The target is an ADF-H domain-containing protein.

Target sequence: MPLKLDNESELREAQAALFNINSTGGWVMLNYVGPSTVHFAAGGENFEEIVNLLEDDQIQYGVLRIGNIEEKGTLKTTVRDVFFCWIGPGVGIIEKGKKTAFLGDAQQLLQPYHADITVLNKKNFNRENILDRSHPLSGSHVID

Starting antibody Fv, numbered sequentially along each chain: VH: QVQLVQSGAEVKKPGSSVKVSCKASGYTFSGYAIHWVRQAPGQGLEWIGYIIPSSGYTEYNQKFKDKATITADESTNTAYMELSSLRSEDTAVYYCARIYPPEAYWGQGTLVTVSS VL: DIQMTQSPSTLSASVGDRVTITCSASSSIVVVHWYQQKPGKAPKLLIYTNSRLASGVPARFSGSGSGTEFTLTISSLQPDDFATYYCHQKYNSLWTFGQGTKVEVK

Modelled complex:
Amino acid sequence: MPLKLDNESELREAQAALFNINSTGGWVMLNYVGPSTVHFAAGGENFEEIVNLLEDDQIQYGVLRIGNIEEKGTLKTTVRDVFFCWIGPGVGIIEKGKKTAFLGDAQQLLQPYHADITVLNKKNFNRENILDRSHPLSGSHVID
Amino acid sequence: QVQLVQSGAEVKKPGSSVKVSCKASGYTFSGYAIHWVRQAPGQGLEWIGYIIPSSGYTEYNQKFKDKATITADESTNTAYMELSSLRSEDTAVYYCARIYPPEAYWGQGTLVTVSS
Amino acid sequence: DIQMTQSPSTLSASVGDRVTITCSASSSIVVVHWYQQKPGKAPKLLIYTNSRLASGVPARFSGSGSGTEFTLTISSLQPDDFATYYCHQKYNSLWTFGQGTKVEVK
């Protein structure tokens, strides 16, 4: 059974508002509300707000925008939209296995984005680490 | 249907300890944190801490770190909170709760009275 | 640590009144939940994530706000609504409740 989103229209409205062509930030987050069902729970303009909402007993999915990225050889700044999967330190091995089997479905629900990361540590969920771990050439796509 | 059923009221003397139980049914006990909250007479709600039963992971309000010990037993679907070195200001109703919006389930409360 | 201050502490009202309760945070937060508690009973969730109604909660309840200011509104007070109301926030998995607002018969 695929992962179900129970309030998709609210998610799409939030994505349109927060990730428009002029946005240099933004984020949205999905929470599980059943064993195979997620709910669009919150969104905002500043991705640092996400840390306040990460739960130690939960697996949570989202997309955030990092803006004002300078690329070598260009005169313009860019944005990077980054899918993240939070895995709380208290999540048991069985639940972790069952829910991470939906990772592909969660990624599809939250398209579009440029990169994906896994987050295991709230303390290290910051601009520097997100940019490093979401870079295509990174040695690791995990914030731990 | 989800229920959290707590142990009965306790009357304790200062300096003693008490262990309150919270038996869960109607959901997967190990998959959700159980929180403990107290309410002194005529006062508001005060958060104590939580346990995640599957891992034993706990967090505590700093105020209660040396006062409360929260444990869980997955074989009986029961969380426990032990309060040590009881003082008169520990007199309160103690609730367990599983709060994961849109769902919120609370136990019925356990009155702990600490008096000479 | 984030402090949550509710206003007013006590509110006298009549059936049919529009009632507004505010919750102020000491610094900016993202999400507030609201609970109703009647004497001798455990709290009951009313509003989650600022403005969403919990299951079985009547439409006369609504929530709004962002940043440091959040409100719970009862559009037309009913006899069942005389109770104490608490705001609740989570920060880094730590919980903070407002001190409560008692809504009582005028």

Every structure and binding effect described here was predicted by computer, not measured.

The first mutant combined VH Ser55→Glu with VH Glu59→Trp, and predicted affinity fell sharply. The serine had hydrogen-bonded to the backbone of target Gly90, while the original glutamate sat near the like-charged target Asp56. The mutant could not be placed reliably, so the cause was unclear, and the starting Fv remained the working design.

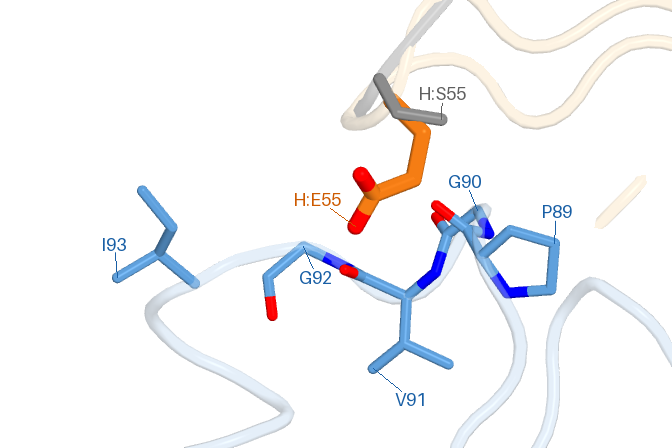
VH Ser55→Glu overlaid on the earlier pose near target Pro89 to Ile93, with the old side chain gray, the new one orange and target residues blue. Dashes in these pictures mark polar contacts in a single prediction; the description keeps to bonds found in a majority of the models.

VH Tyr57→Arg with VL Trp95→Ser was predicted to diminish binding. The CDR-H2 tyrosine had rested against target Asp56, Pro89 and Gly90, whereas the CDR-L3 tryptophan had no consistent partner. No trustworthy model of the new contacts emerged, and both mutations were dropped.

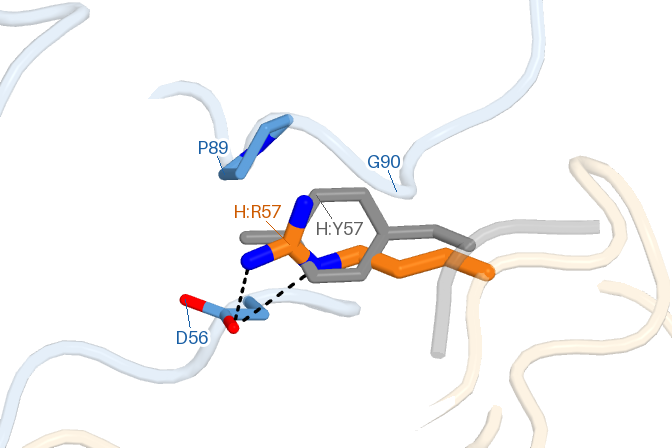
VH Tyr57→Arg beside target Asp56, Pro89 and Gly90.

With VH Tyr32→His and VL Ser93→Asn, predicted affinity rose. VH position 32 stayed peripheral, but in CDR-L3 the serine's glancing contacts gave way to a hydrogen bond with target Lys122, perhaps because the amide reached farther. Meanwhile, the bond to the target Gly90 backbone passed from VH Ser55 to VH Ser54. This became the working design.

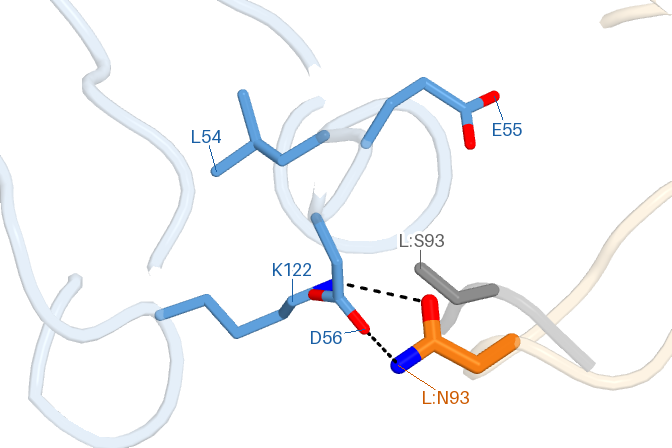
VL Ser93→Asn with target Leu54, Glu55, Asp56 and Lys122.

VH Ser54→Ala plus VH Tyr57→Ile was predicted to boost binding greatly, and both were kept. These CDR-H2 positions gave up hydrogen bonds to target Gly90 and Asp56, leaving the isoleucine against target Pro89. Compact nonpolar side chains may suit this proline-glycine loop, although the contacts alone did not explain so large a gain.

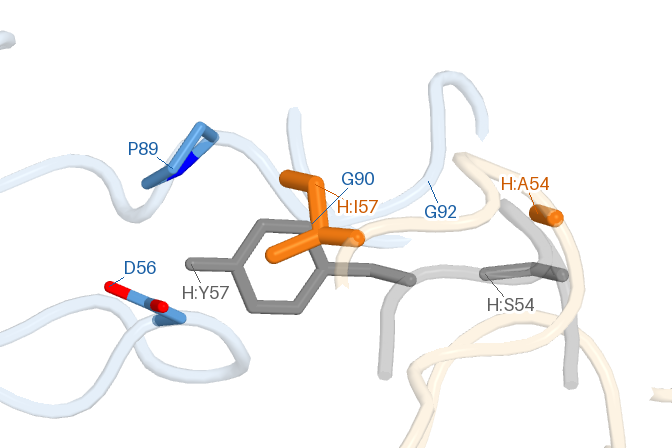
VH Tyr57→Ile and VH Ser54→Ala near target Asp56, Pro89, Gly90 and Gly92.

The next mutant carried VH His32→Tyr, VH Pro101→Thr, VL Tyr91→Asp and VL Trp95→Ser, and its predicted affinity fell steeply. VL Tyr91 had leaned on target Asn52, while the other three only grazed the target. Removing two aromatics and a proline may have unsettled both CDR3 loops, but there was no dependable structure to check. None was retained.

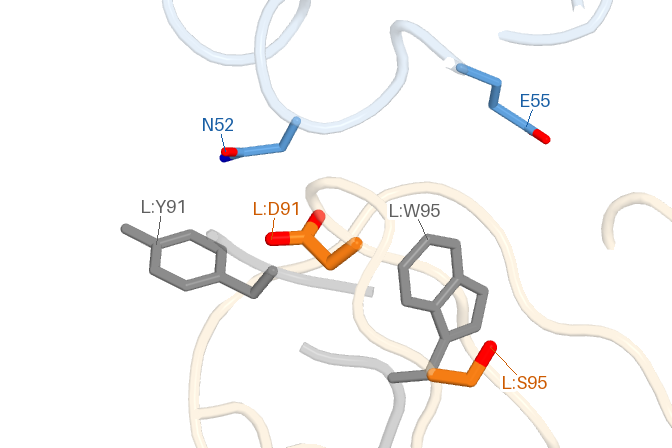
VL Tyr91→Asp and VL Trp95→Ser alongside target Asn52 and Glu55.

Pairing VH Tyr100→Lys with VL Asn92→Asp lowered predicted affinity. The CDR-H3 tyrosine had lain against target Gln58 and hydrogen-bonded to target Lys99. Its replacement put a positive charge beside that lysine, a plausible source of repulsion. VL position 92 also lost its backbone hydrogen bond to target Asn52. The working design stood.

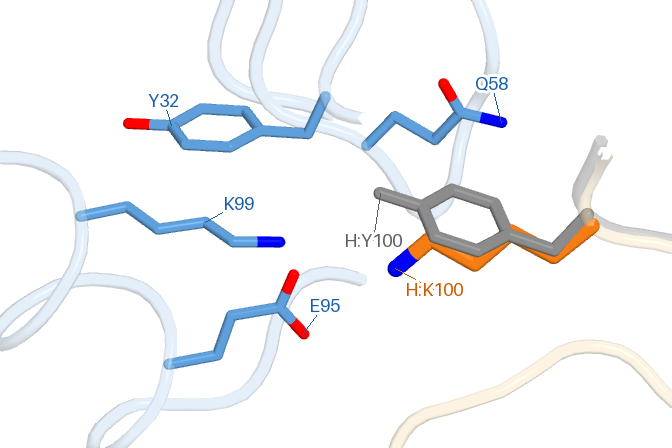
VH Tyr100→Lys among target Tyr32, Gln58, Glu95 and Lys99.

Together, VH Gly31→Asp, VH Glu103→Leu, VL Asn92→Asp and VL Trp95→Tyr were predicted to boost binding. The leucine found a hydrophobic partner in target Val33, where the glutamate had made no lasting contact. The tyrosine hydrogen-bonded to target Glu55, which the tryptophan had only brushed. These gains may have outweighed VH Asp31 pressing against the like-charged target Glu95 and VL Asp92 losing the bond to target Asn52. No mutation could be credited alone, and all four were carried forward.

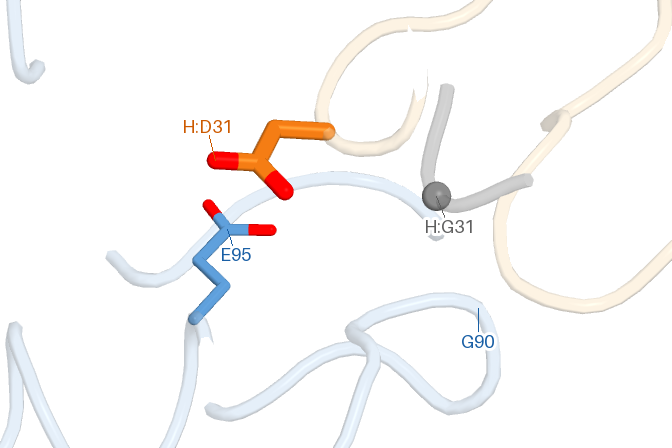
VH Gly31→Asp next to target Gly90 and Glu95.

VH Tyr50→Ile with VL Val30→Ile left predicted affinity essentially unchanged. By now the tyrosine only skimmed target Asp56, so there was probably little to lose, and either aliphatic residue at VL position 30 sat against target Glu49. Neither mutation was adopted.

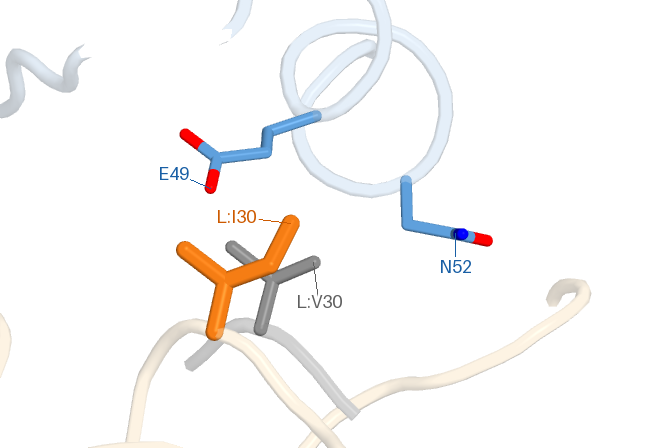
VL Val30→Ile near target Glu49 and Asn52.

After VH Asp31→Asn and VL Tyr48→Phe, predicted affinity fell a long way. The asparagine replaced a charge clash at target Glu95 with a hydrogen bond, which looked favorable. However, the VL framework tyrosine lost its hydroxyl and its bond to target His39, and VH Tyr100 traded bonds to target Asn31 and Gln60 for one to target Gln58. Those losses may have dominated, and the pair was discarded.

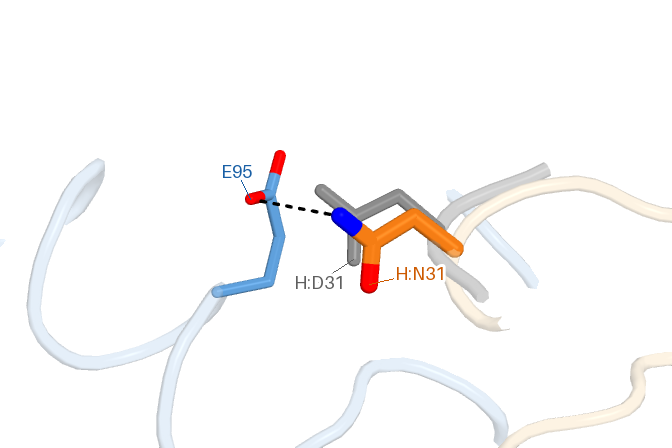
VH Asp31→Asn facing target Glu95.

VH Asp31→Glu and VH Ile99→Leu raised predicted affinity and entered the working design. One methylene longer than aspartate, the CDR-H1 glutamate still lay against target Glu95 but also formed salt bridges with Lys98 and Lys99 on the same target helix. That extra reach seemed the likelier explanation, since neither residue at VH position 99 steadily engaged the target.

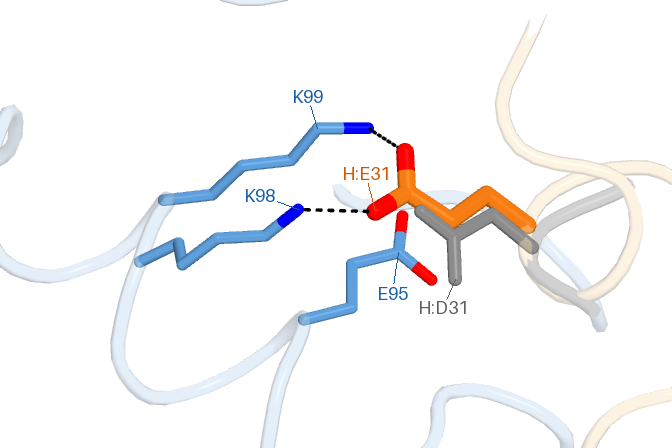
VH Asp31→Glu with target Glu95, Lys98 and Lys99.

A mutant bearing VH Ser55→Gly and VH Pro102→Asp was predicted to diminish binding severely. The glycine gave up the serine's contact with target Gly90. The proline had nestled against target Val33 and His39, whereas the aspartate met target Ala41 and hydrogen-bonded to target Asn31. VH Tyr100 again lost its bonds to target Asn31 and Gln60, suggesting that the proline had helped position CDR-H3. Both mutations were set aside.

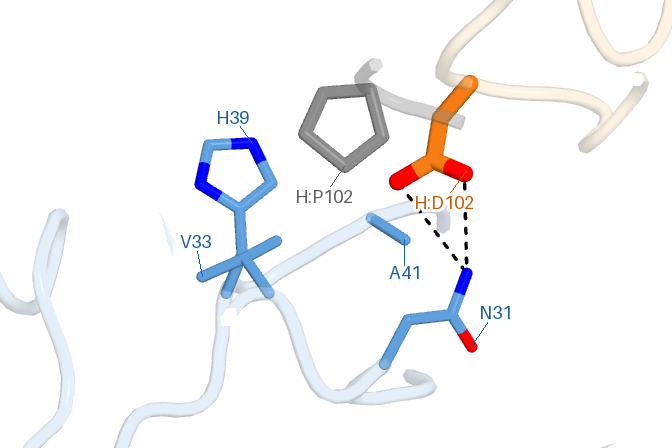
VH Pro102→Asp amid target Asn31, Val33, His39 and Ala41.

For VL Arg52→Pro with VL Asp92→Glu, predicted affinity fell, so neither was kept. The CDR-L2 arginine had lain along target Phe40 and Ala41 and hydrogen-bonded to their backbone. Proline, which has no hydrogen-bond donor, made no persistent contact. A restored backbone bond from VL position 92 to target Asn52 apparently could not compensate.

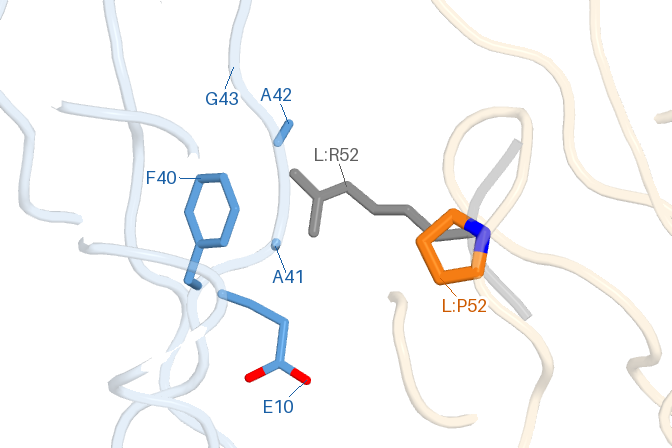
VL Arg52→Pro by target Glu10 and Phe40 to Gly43.

Combining VH Glu31→Asp, VH His32→Tyr, VH Tyr100→Lys and VL Asp92→Asn sent predicted affinity far down. The salt bridges to target Lys98 and Lys99 disappeared, as did the histidine's bond to target Gln58 and the VH Tyr100 bonds to target Asn31 and Gln60. The Fv docked differently, with VH Asp31 at target Gly92 and VH Lys100 pairing with target Glu95, seemingly a poor exchange. The working design was left as it was.

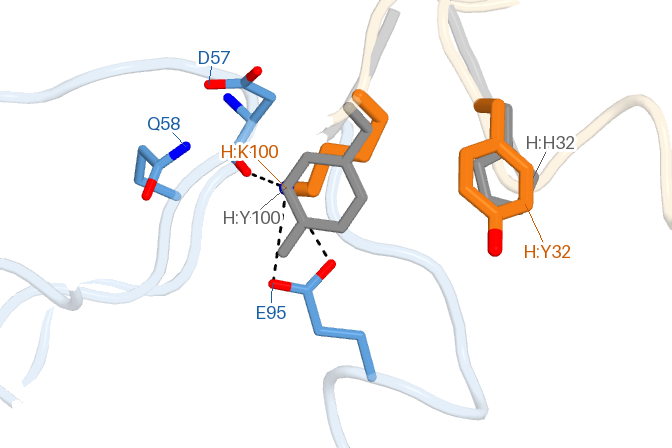
VH Tyr100→Lys and VH His32→Tyr near target Asp57, Gln58 and Glu95, with the old binder overlaid on the new pose.

With VH Ser55→Lys and VL Thr49→Gly, predicted affinity held about level. The lysine kept the contact with target Gly90 and added hydrogen bonds to the backbone of target Pro89 and Val91. Both VL position 49 and VL Arg52, however, lost their bonds to the target Ala41 backbone. The effects may have cancelled, and the pair was not taken up.

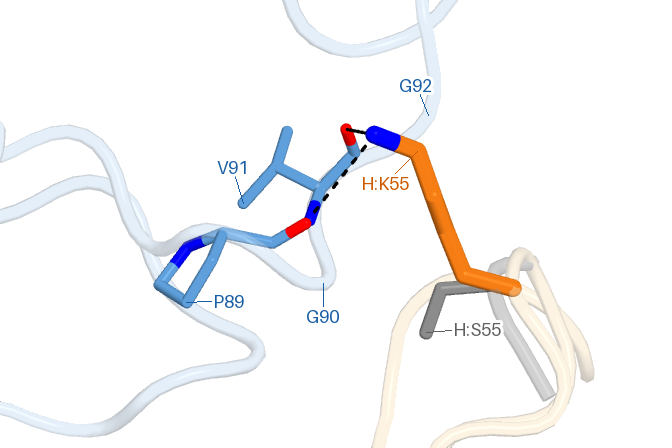
VH Ser55→Lys along target Pro89 to Gly92.

The best design overall was therefore the one completed by VH Asp31→Glu and VH Ile99→Leu, with predicted affinity far above that of the starting Fv.

Final sequence: VH: QVQLVQSGAEVKKPGSSVKVSCKASGYTFSEHAIHWVRQAPGQGLEWIGYIIPASGITEYNQKFKDKATITADESTNTAYMELSSLRSEDTAVYYCARLYPPLAYWGQGTLVTVSS VL: DIQMTQSPSTLSASVGDRVTITCSASSSIVVVHWYQQKPGKAPKLLIYTNSRLASGVPARFSGSGSGTEFTLTISSLQPDDFATYYCHQKYDNLYTFGQGTKVEVK

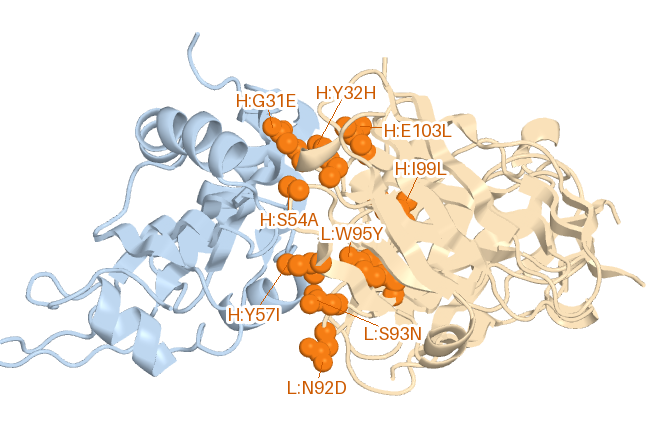
The final complex, with the target pale blue, the binder pale orange and side chains that differ from the start as orange spheres.

Taken together, the predictions favored an acid at VH position 31 long enough to reach target Lys98 and Lys99, and compact nonpolar residues at VH positions 54 and 57. In CDR-H3 they favored VH Tyr100 bonding to target Asn31 and Gln60, with VH Pro102 and VH Leu103 covering target Val33. The preferred VL supplied hydrogen-bonding side chains: VL Tyr48 for target His39, VL Arg52 for the adjoining strand's backbone, VL Asn93 for target Lys122 and VL Tyr95 for target Glu55, which also formed a salt bridge with VL Lys90.

The predictions argued against lysine at VH position 100, replacing the CDR-H3 prolines, serine at VL position 95 and removing the donors at VL positions 48 and 52. Because every mutant carried several mutations, each of these single-position preferences remained an inference.